The target is a four-helix bundle copper-binding protein from Cytophagales.

Target sequence: MRTQDKELIRKLADCAAACHACAVACLEEENVKKMAECIRLDLDCSSSCENAIGYVSRGSRYVNEIVKQCSVISKACEEECRKHDSDHCQACADACHACHQACEAFV

Starting nanobody (VHH), numbered sequentially rather than by an antibody scheme: QLQLVESGGGLVQAGGSLRLSCTASGSTVIMGWFRQGPGKEREFVAVIVVGDGNTYYVDSVKGRFTISRDNAKNTLYLQMNSLKSEDTAVYYCAALQSFETGDRYWGKGTRVTVSS

Here is the predicted structure of the unmutated complex.
């Protein structure tokens, strides 16, 4: 597996984990209504990242399409998470930013 | 208003098993279990996304606990195996009713005591 592939997979895994953790933390907040869109995007992003790992790992002929979709979703998730002051949202935004950059560099 | 009713708590010896249930009075998009041990803050245990069935667990229960849902009965389950004294807590069911409203609900909890 190429160094570029391993690095992208690492960023995808980090992002998926951060998004799951963020969704859980948002669910616990007193004002969870304010966090609903963040939760939705966290779940979309984590799912997209997990799927992309598979395509990259097996060298699928469709890997660029999947990684580009993941790039779009991770950017949206980053932008939503940045709207919230909590540590878990900011950490998630950082992971999504790194994932977006890695996806863009890959395609 | 969504109502969540837990059941299945009790006293069990270390190494034993319990199954918790939580019945929801209406539609949900996310359901999960949280717990609060003596003198501790409430902590996340497990969550399931209604529809696609994706699950996520806190590391300390992975491989021992299984979250599941019966869609026909609107009932969430937590199968707890290989129980440890550290699992002693009040277990709370939680649900997000919809992403549009963002309304979250908690059950009243069911007590689990693990004796050595």
């Amino acid at each position: 597996m190429r160094t570029q592939d391993k690095e992208l997979i690492r960023k995808l895994a980090d992002c998926a984990a951060a998004c799951h953790a963020c969704a859980v933390a948002c669910l616990e907040e007193e004002n969870v209504k304010k966090m609903a869109e963040c939760i939705r995007l966290d779940l979309d992003c984590s799912s997209s990242c997990e799927n992309a790992i598979g395509y990259v790992s097996r060298g699928s002929r469709y890997v660029n399409e999947i990684v580009k979709q993941c790039s779009v979703i991770s950017k949206a998730c980053e932008e939503e998470c940045r709207k919230h002051d909590s540590d878990h949202c900011q950490a998630c935004a950082d992971a999504c930013h790194a994932c977006h950059q890695a996806c863009e560099a890959f395609v | 208003q969504l109502q969540l009713v837990e059941s299945g708590g009790g006293l069990v010896q270390a190494g034993g098993s319990l199954r918790l249930s939580c019945t929801a009075s209406g539609s949900t998009v996310i359901m999960g279990w949280f717990r609060q041990g003596p003198g501790k803050e409430r902590e996340f245990v497990a969550v399931i996304v209604v529809g696609d069935g994706n699950t996520y667990y806190v590391d300390s229960v992975k491989g021992r606990f299984t979250i599941s849902r019966d869609n026909a009965k609107n009932t969430l389950y937590l199968q707890m195996n290989s129980l440890k004294s550290e699992d002693t807590a009040v277990y709370y069911c939680a649900a997000l009713q919809s992403f549009e409203t963002g309304d979250r609900y908690w059950g009243k909890g069911t007590r689990v005591t693990v004796s050595s």

All structures and outcomes here are computed predictions, not laboratory measurements.

## Design 1: Arg104Tyr

What happens when the binder's Arg104 becomes tyrosine?

Prediction: The mutation is strongly beneficial. The starting nanobody has no reliable placement on the target, whereas this design settles against it. Tyr104 donates a hydrogen bond to the backbone of target Leu27 and lies against Leu27 and Val32, aliphatic residues that plausibly suit an aromatic ring. This design becomes the parent sequence, on which further mutations are made.

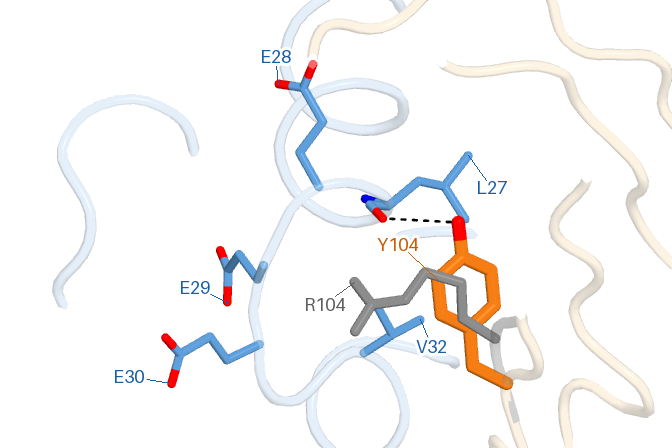
Arg104Tyr, with the old side chain gray, the new one orange, and target Leu27, Glu28, Glu29, Glu30 and Val32 blue. The close-ups each come from a single predicted structure, whose polar contacts are dashed; some don't hold up in repeat predictions, and the text doesn't count them.

## Design 2: Tyr104Ser

How does serine compare with tyrosine at binder position 104?

Prediction: Predicted affinity falls sharply, and the parent sequence keeps Tyr104. The binder no longer has a dependable pose. Serine retains a hydroxyl but is probably too short to reach target Leu27 and Val32 as the ring does.

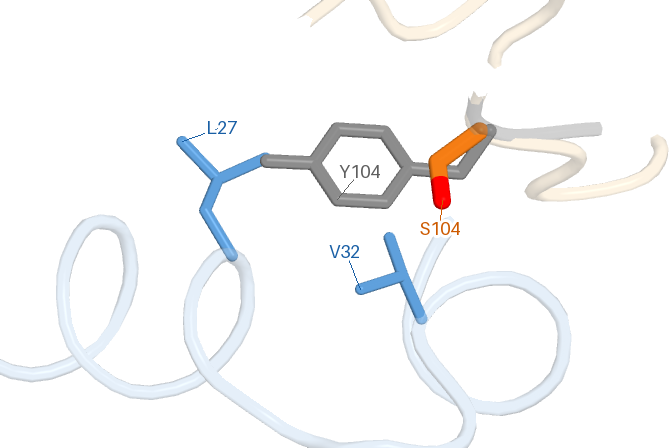
Tyr104Ser overlaid on the parent pose, beside target Leu27 and Val32.

## Design 3: Val49Tyr and Glu100Asp

What follows from a ring at binder position 49 and a shorter acid at 100?

Prediction: Predicted affinity rises, and both mutations enter the parent sequence. Tyr49 rests on target Leu43, as valine did, and Asp100 preserves the salt bridge to target Arg40. Binder Phe99 now reaches Leu43 too. The fit around this leucine may be closer, but neither mutation can take the credit from this design alone.

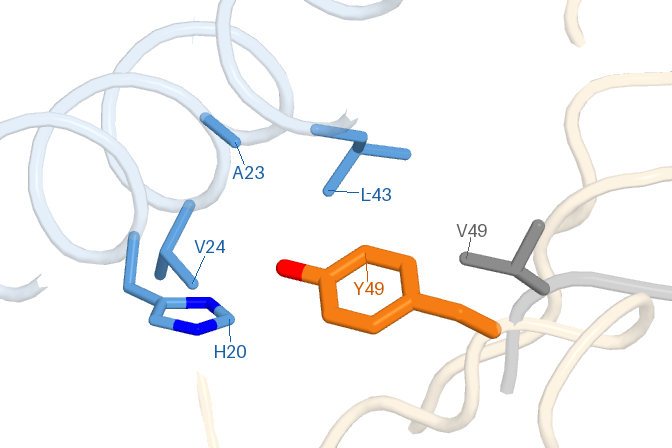
Val49Tyr with target His20, Ala23, Val24 and Leu43.

## Design 4: Tyr104Phe

What is the effect of removing the hydroxyl from binder Tyr104?

Prediction: The change is essentially neutral, so Tyr104 stays. Phenylalanine gives up the hydrogen bond to the backbone of target Leu27 but still covers Leu27 and Val32. This suggests that tyrosine contributes more through its ring than through its hydroxyl.

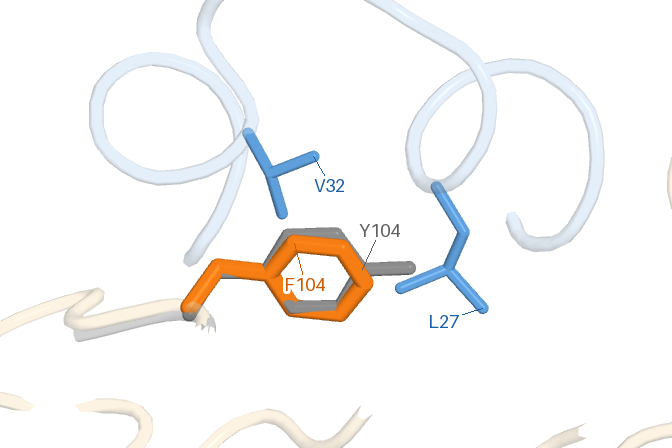
Tyr104Phe beside target Leu27 and Val32.

## Design 5: Leu96Glu and Phe99Pro

How does the binder respond to glutamate at 96 and proline at 99?

Prediction: The pair is predicted to be highly deleterious and is discarded. In the parent, Phe99 nestles against target Ile39, Arg40 and Leu43, while Leu96 only grazes target Val32. The new design cannot be placed with confidence. Proline removes a broad nonpolar surface and restricts the loop backbone, and glutamate brings charge near a hydrophobic residue. Either could be responsible.

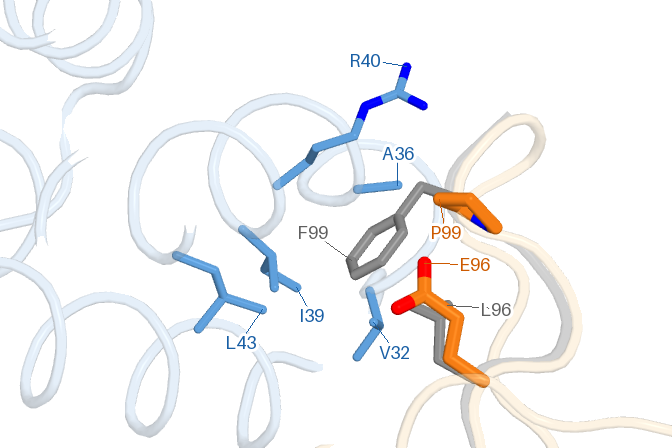
Leu96Glu and Phe99Pro overlaid on the parent pose, with target Val32, Ala36, Ile39, Arg40 and Leu43.

## Design 6: Tyr49Lys and Gly102Val

What do lysine at binder position 49 and valine at 102 do together?

Prediction: Predicted affinity drops steeply, leaving the parent sequence as it is. No reliable pose remains. Lysine puts a flexible, charged chain where Tyr49 meets target Leu43. Gly102 lightly brushes target Val32, Lys33 and Ala36, so valine might crowd that surface or strain the loop. The two effects cannot be separated.

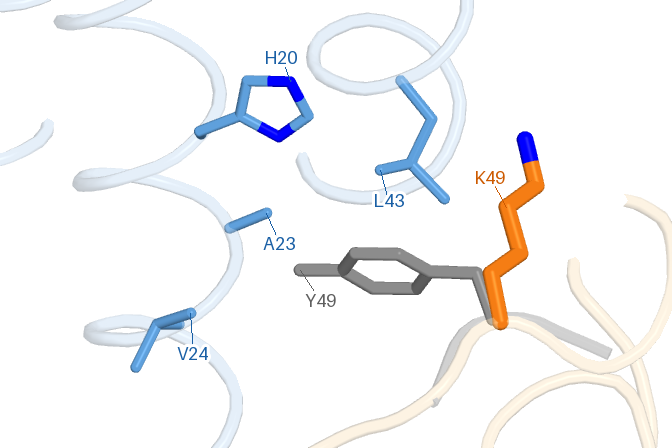
Tyr49Lys overlaid on the parent pose, near target His20, Ala23, Val24 and Leu43.

## Design 7: Ile30Arg and Gly102Asp

What if the binder gains a positive charge at 30 and a negative one at 102?

Prediction: The combination is deleterious and is not kept. The binder is modelled in a different pose. Where Ile30 lay against target Leu27, Arg30 forms a salt bridge with target Asp94 and a hydrogen bond with Gln90, but sits near the like charge of target Arg82. Binder residue 102 moves from skimming target Val32, Lys33 and Ala36 to skimming Asp87 and Ala91. The new polar contacts apparently do not make up for the original packing.

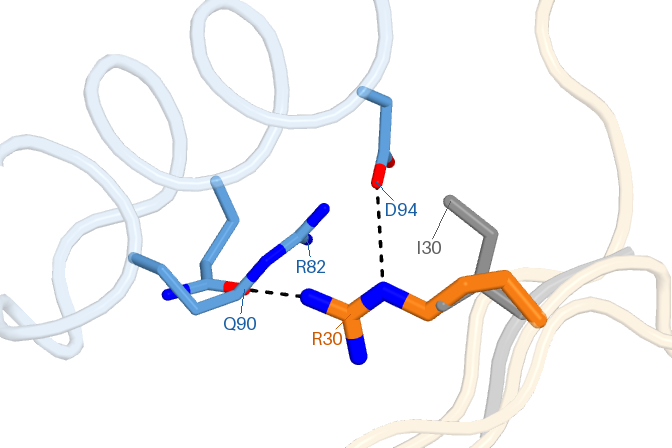
Ile30Arg with target Arg82, Gln90 and Asp94, the parent binder overlaid on this design's pose.

## Design 8: Tyr104His

How does histidine fare at binder position 104?

Prediction: Predicted affinity is about level, and the parent sequence retains tyrosine. His104 still meets target Val32 but loses both the packing and the hydrogen bond with Leu27. Elsewhere, binder Phe34 lets go of target Leu27, and binder Phe44 of target Glu28. In exchange, binder Ile30 and Val47 reach target Leu43 and Val24 respectively, and binder Arg42 forms a salt bridge with Glu28. The gains and losses seem to cancel.

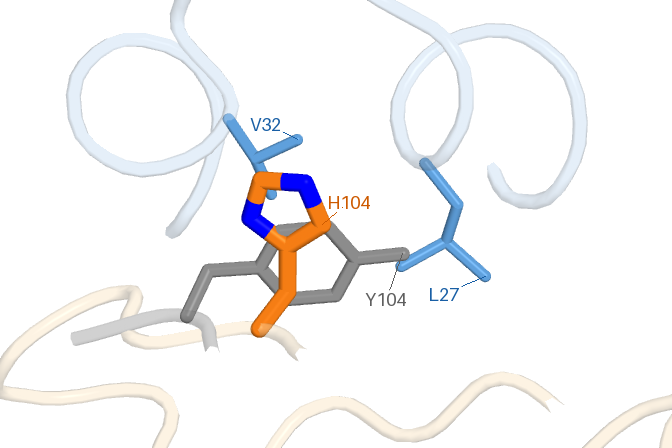
Tyr104His next to target Leu27 and Val32.

## Design 9: Phe99Gln

What happens when glutamine replaces binder Phe99?

Prediction: This mutation is strongly deleterious, so Phe99 stays. The ring normally lies across target Ile39, Arg40 and Leu43, and without it the pose becomes uncertain. A polar amide is probably a poor partner for two aliphatic side chains and the hydrocarbon stem of an arginine.

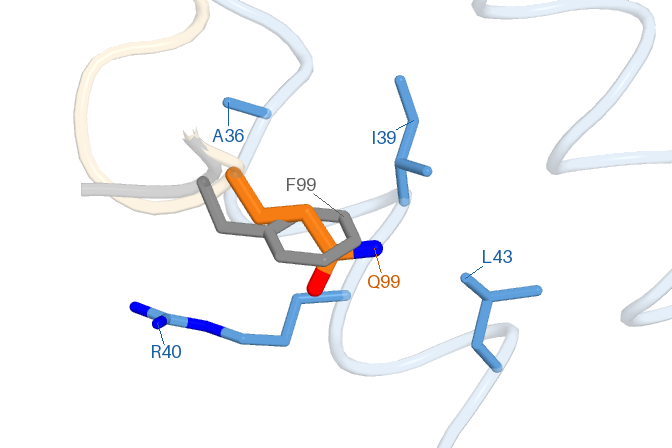
Phe99Gln overlaid on the parent pose, with target Ala36, Ile39, Arg40 and Leu43.

## Design 10: Tyr49Val and Tyr104Arg

What if binder positions 49 and 104 return to their starting residues while Asp100 remains?

Prediction: There is a large fall in predicted affinity, and the pair is set aside. Val49 still touches target Leu43. Arg104 hydrogen-bonds to the backbone of target Leu27 and Glu29 and keeps the packing with Val32, though not with Leu27. Binder Ile30 gains contact with Leu43, and a salt bridge from binder Arg42 replaces binder Phe44's contacts with target Glu28. These modest shifts do not readily explain so large a loss.

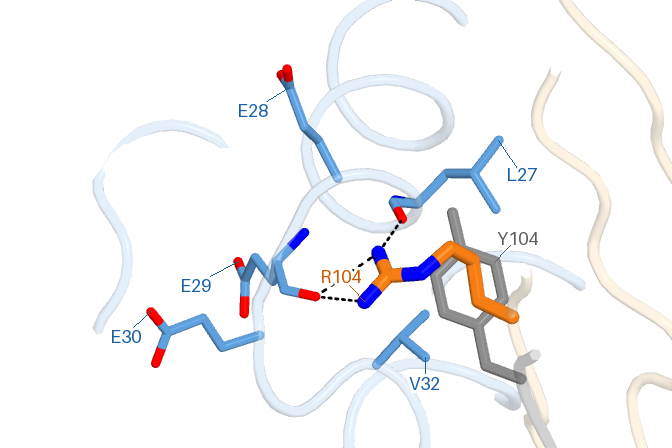
Tyr104Arg with target Leu27, Glu28, Glu29, Glu30 and Val32.

## Design 11: Tyr104Arg

What does arginine at binder position 104 do with Tyr49 left in place?

Prediction: The mutation is beneficial and joins the parent sequence. Like tyrosine, Arg104 lies along target Leu27 and Val32 and hydrogen-bonds to the Leu27 backbone, and it adds a bond to the backbone of target Glu29. Binder Ile30 and Val47 pick up target Leu43 and Val24 respectively, while binder Arg42 again takes over from Phe44 at target Glu28.

This design differs from design 10 only at position 49, so tyrosine is clearly favored over valine there. Context may also explain the contrast with design 1: arginine seems to pay off once the rest of the interface holds it in position.

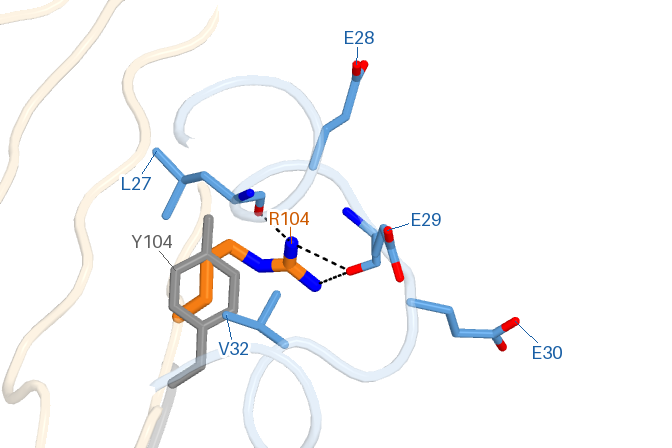
Tyr104Arg beside target Leu27, Glu28, Glu29, Glu30 and Val32.

## Design 12: Tyr49Ile and Arg104Ser

How do isoleucine at 49 and serine at 104 affect the binder?

Prediction: Predicted affinity falls a long way, and neither mutation is retained. The design has no trustworthy pose. In the current parent, Tyr49 hydrogen-bonds to target His20 and fits against His20 and Leu43, while Arg104 engages target Leu27, Glu29 and Val32. Serine alone was damaging in design 2 and may be enough here, so isoleucine's share is unknown.

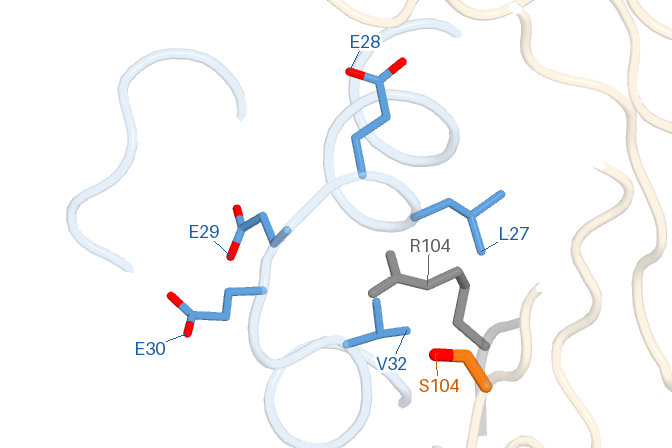
Arg104Ser with target Leu27, Glu28, Glu29, Glu30 and Val32.

## Design 13: Tyr49Ile and Asp103Glu

What results when isoleucine at binder position 49 is paired with a longer acid at 103?

Prediction: The pair is severely deleterious, and the parent sequence stands. The binder's placement is again unresolved. Isoleucine cannot reproduce tyrosine's hydrogen bond to target His20, and glutamate's extra length could misalign the salt bridge that Asp103 makes with target Lys33. Tyr49Ile is a suspect because design 12 shares it, but neither design isolates it.

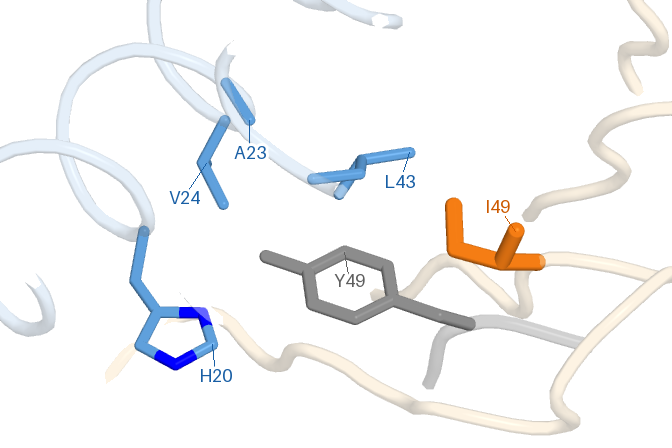
Tyr49Ile near target His20, Ala23, Val24 and Leu43.

## Design 14: Tyr49Asn

How does asparagine compare with the binder's Tyr49?

Prediction: The mutation is predicted to be roughly neutral, and Tyr49 is kept. Asn49 maintains contact with target Leu43 but loses His20. Meanwhile, binder Ile30 reaches target Leu27, binder Phe34 meets target Val24, and binder Asp52 hydrogen-bonds to target Ser47. These additions may compensate, and they suggest that neither a ring at 49 nor its bond to His20 is indispensable.

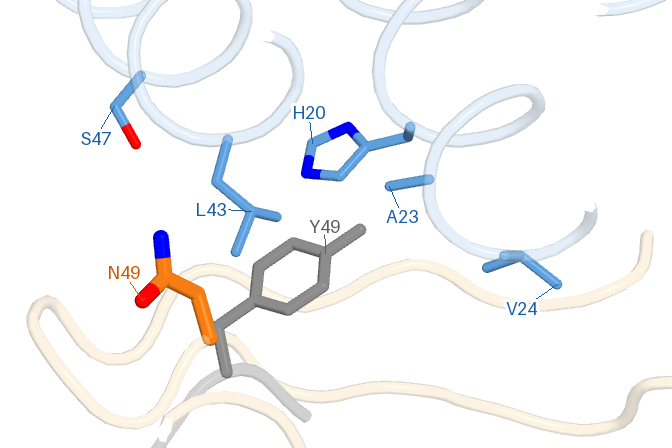
Tyr49Asn with target His20, Ala23, Val24, Leu43 and Ser47.

## Design 15: Gly102Ile and Arg104His

What comes of isoleucine at binder position 102 together with histidine at 104?

Prediction: Predicted affinity is much lower, so both mutations are dropped. No convincing pose emerges. Histidine is unlikely to match arginine's reach to the backbone of target Leu27 and Glu29, although it was tolerated in design 8. That points tentatively to isoleucine, which adds bulk where Gly102 passes close to target Val32, Lys33 and Ala36.

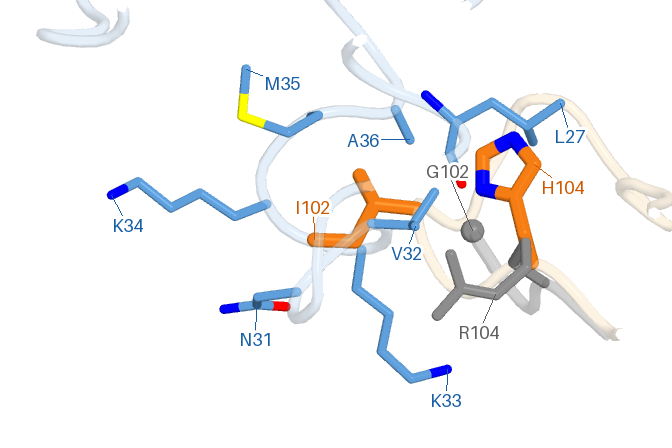
Gly102Ile and Arg104His overlaid on the parent pose, with target residues including Leu27, Val32, Lys33 and Ala36.

## Design 16: Thr55His

What is the effect of exchanging binder Thr55 for histidine?

Prediction: Predicted affinity hardly moves, and the parent sequence keeps Thr55. Both residues make only glancing contact with target His20. The position appears to lie at the rim of the interface, where neither side chain contributes much.

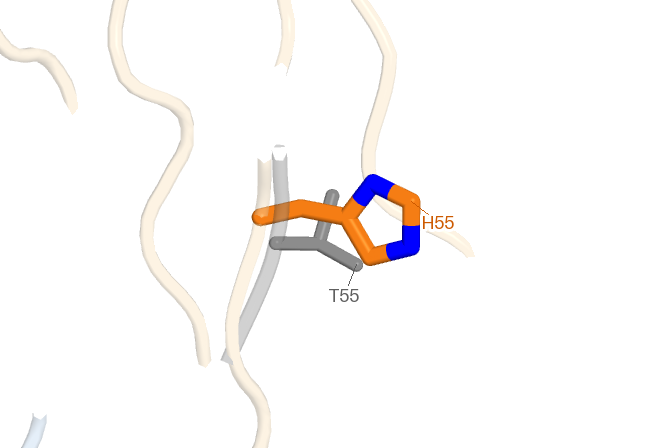
Thr55His, with no target residue near enough to be drawn.

## Design 17: Phe99Tyr

What does adding a hydroxyl to binder Phe99 do?

Prediction: The mutation is strongly deleterious and is not adopted. Although the ring remains, the binder loses its well-defined pose. The patch formed by target Ile39, Arg40 and Leu43 may offer neither room nor a hydrogen-bond partner for the hydroxyl. Together with Phe99Gln, this suggests a preference for a fully nonpolar side chain.

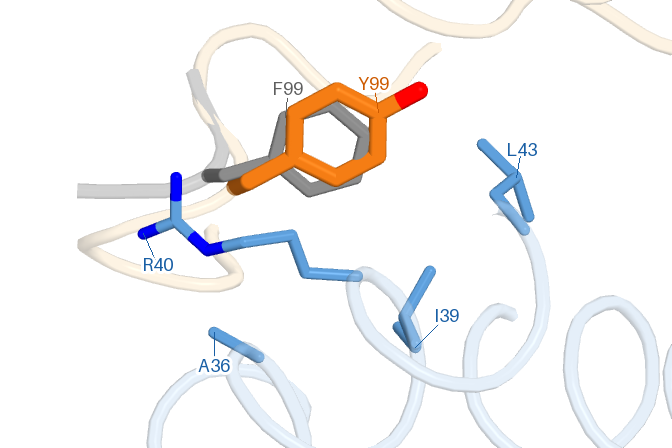
Phe99Tyr overlaid on the parent pose, beside target Ala36, Ile39, Arg40 and Leu43.

## What the target favors

Design 11 is the best overall, with a predicted affinity far above that of the starting nanobody and a confidently modelled interface. Because position 104 returns to arginine, its only net mutations are Val49Tyr and Glu100Asp.

Final sequence: QLQLVESGGGLVQAGGSLRLSCTASGSTVIMGWFRQGPGKEREFVAVIYVGDGNTYYVDSVKGRFTISRDNAKNTLYLQMNSLKSEDTAVYYCAALQSFDTGDRYWGKGTRVTVSS

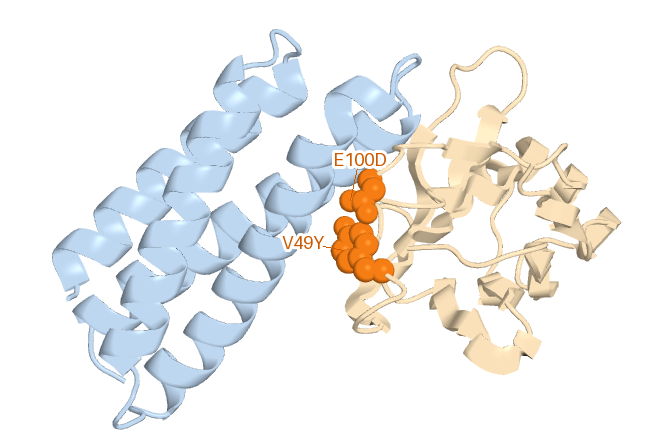
The final complex, with the target pale blue, the binder pale orange, and the Val49Tyr and Glu100Asp side chains as orange spheres.

The predictions favor a binder that covers the nonpolar surface of the target's helices. Binder position 99 calls for phenylalanine, set against target Ile39, Arg40 and Leu43. Position 49 does well with tyrosine against target His20 and Leu43, and asparagine, also polar and uncharged, does about as well. Position 104 appears to need enough length to reach target Val32. Tyrosine, phenylalanine and histidine all serve, but with Tyr49 and Asp100 present, arginine is preferred, perhaps for its hydrogen bonds to the backbone of target Leu27 and Glu29.

Around this core, the modelled complex pairs opposite charges: binder Asp100 with target Arg40, binder Asp103 with target Lys33, and binder Arg42 with target Glu28. Binder Ile30, Phe34, Phe44, Val47, Tyr56, Leu96 and Trp106 supply further packing, though their individual contributions are untested.

The predictions disfavor glutamine or tyrosine at binder position 99, serine at 104 and valine at 49. With less certainty, because these mutations come only in pairs, they also argue against isoleucine or lysine at 49, proline at 99, a charge at 30 or 96, a longer acid at 103, and replacing Gly102 with a larger residue.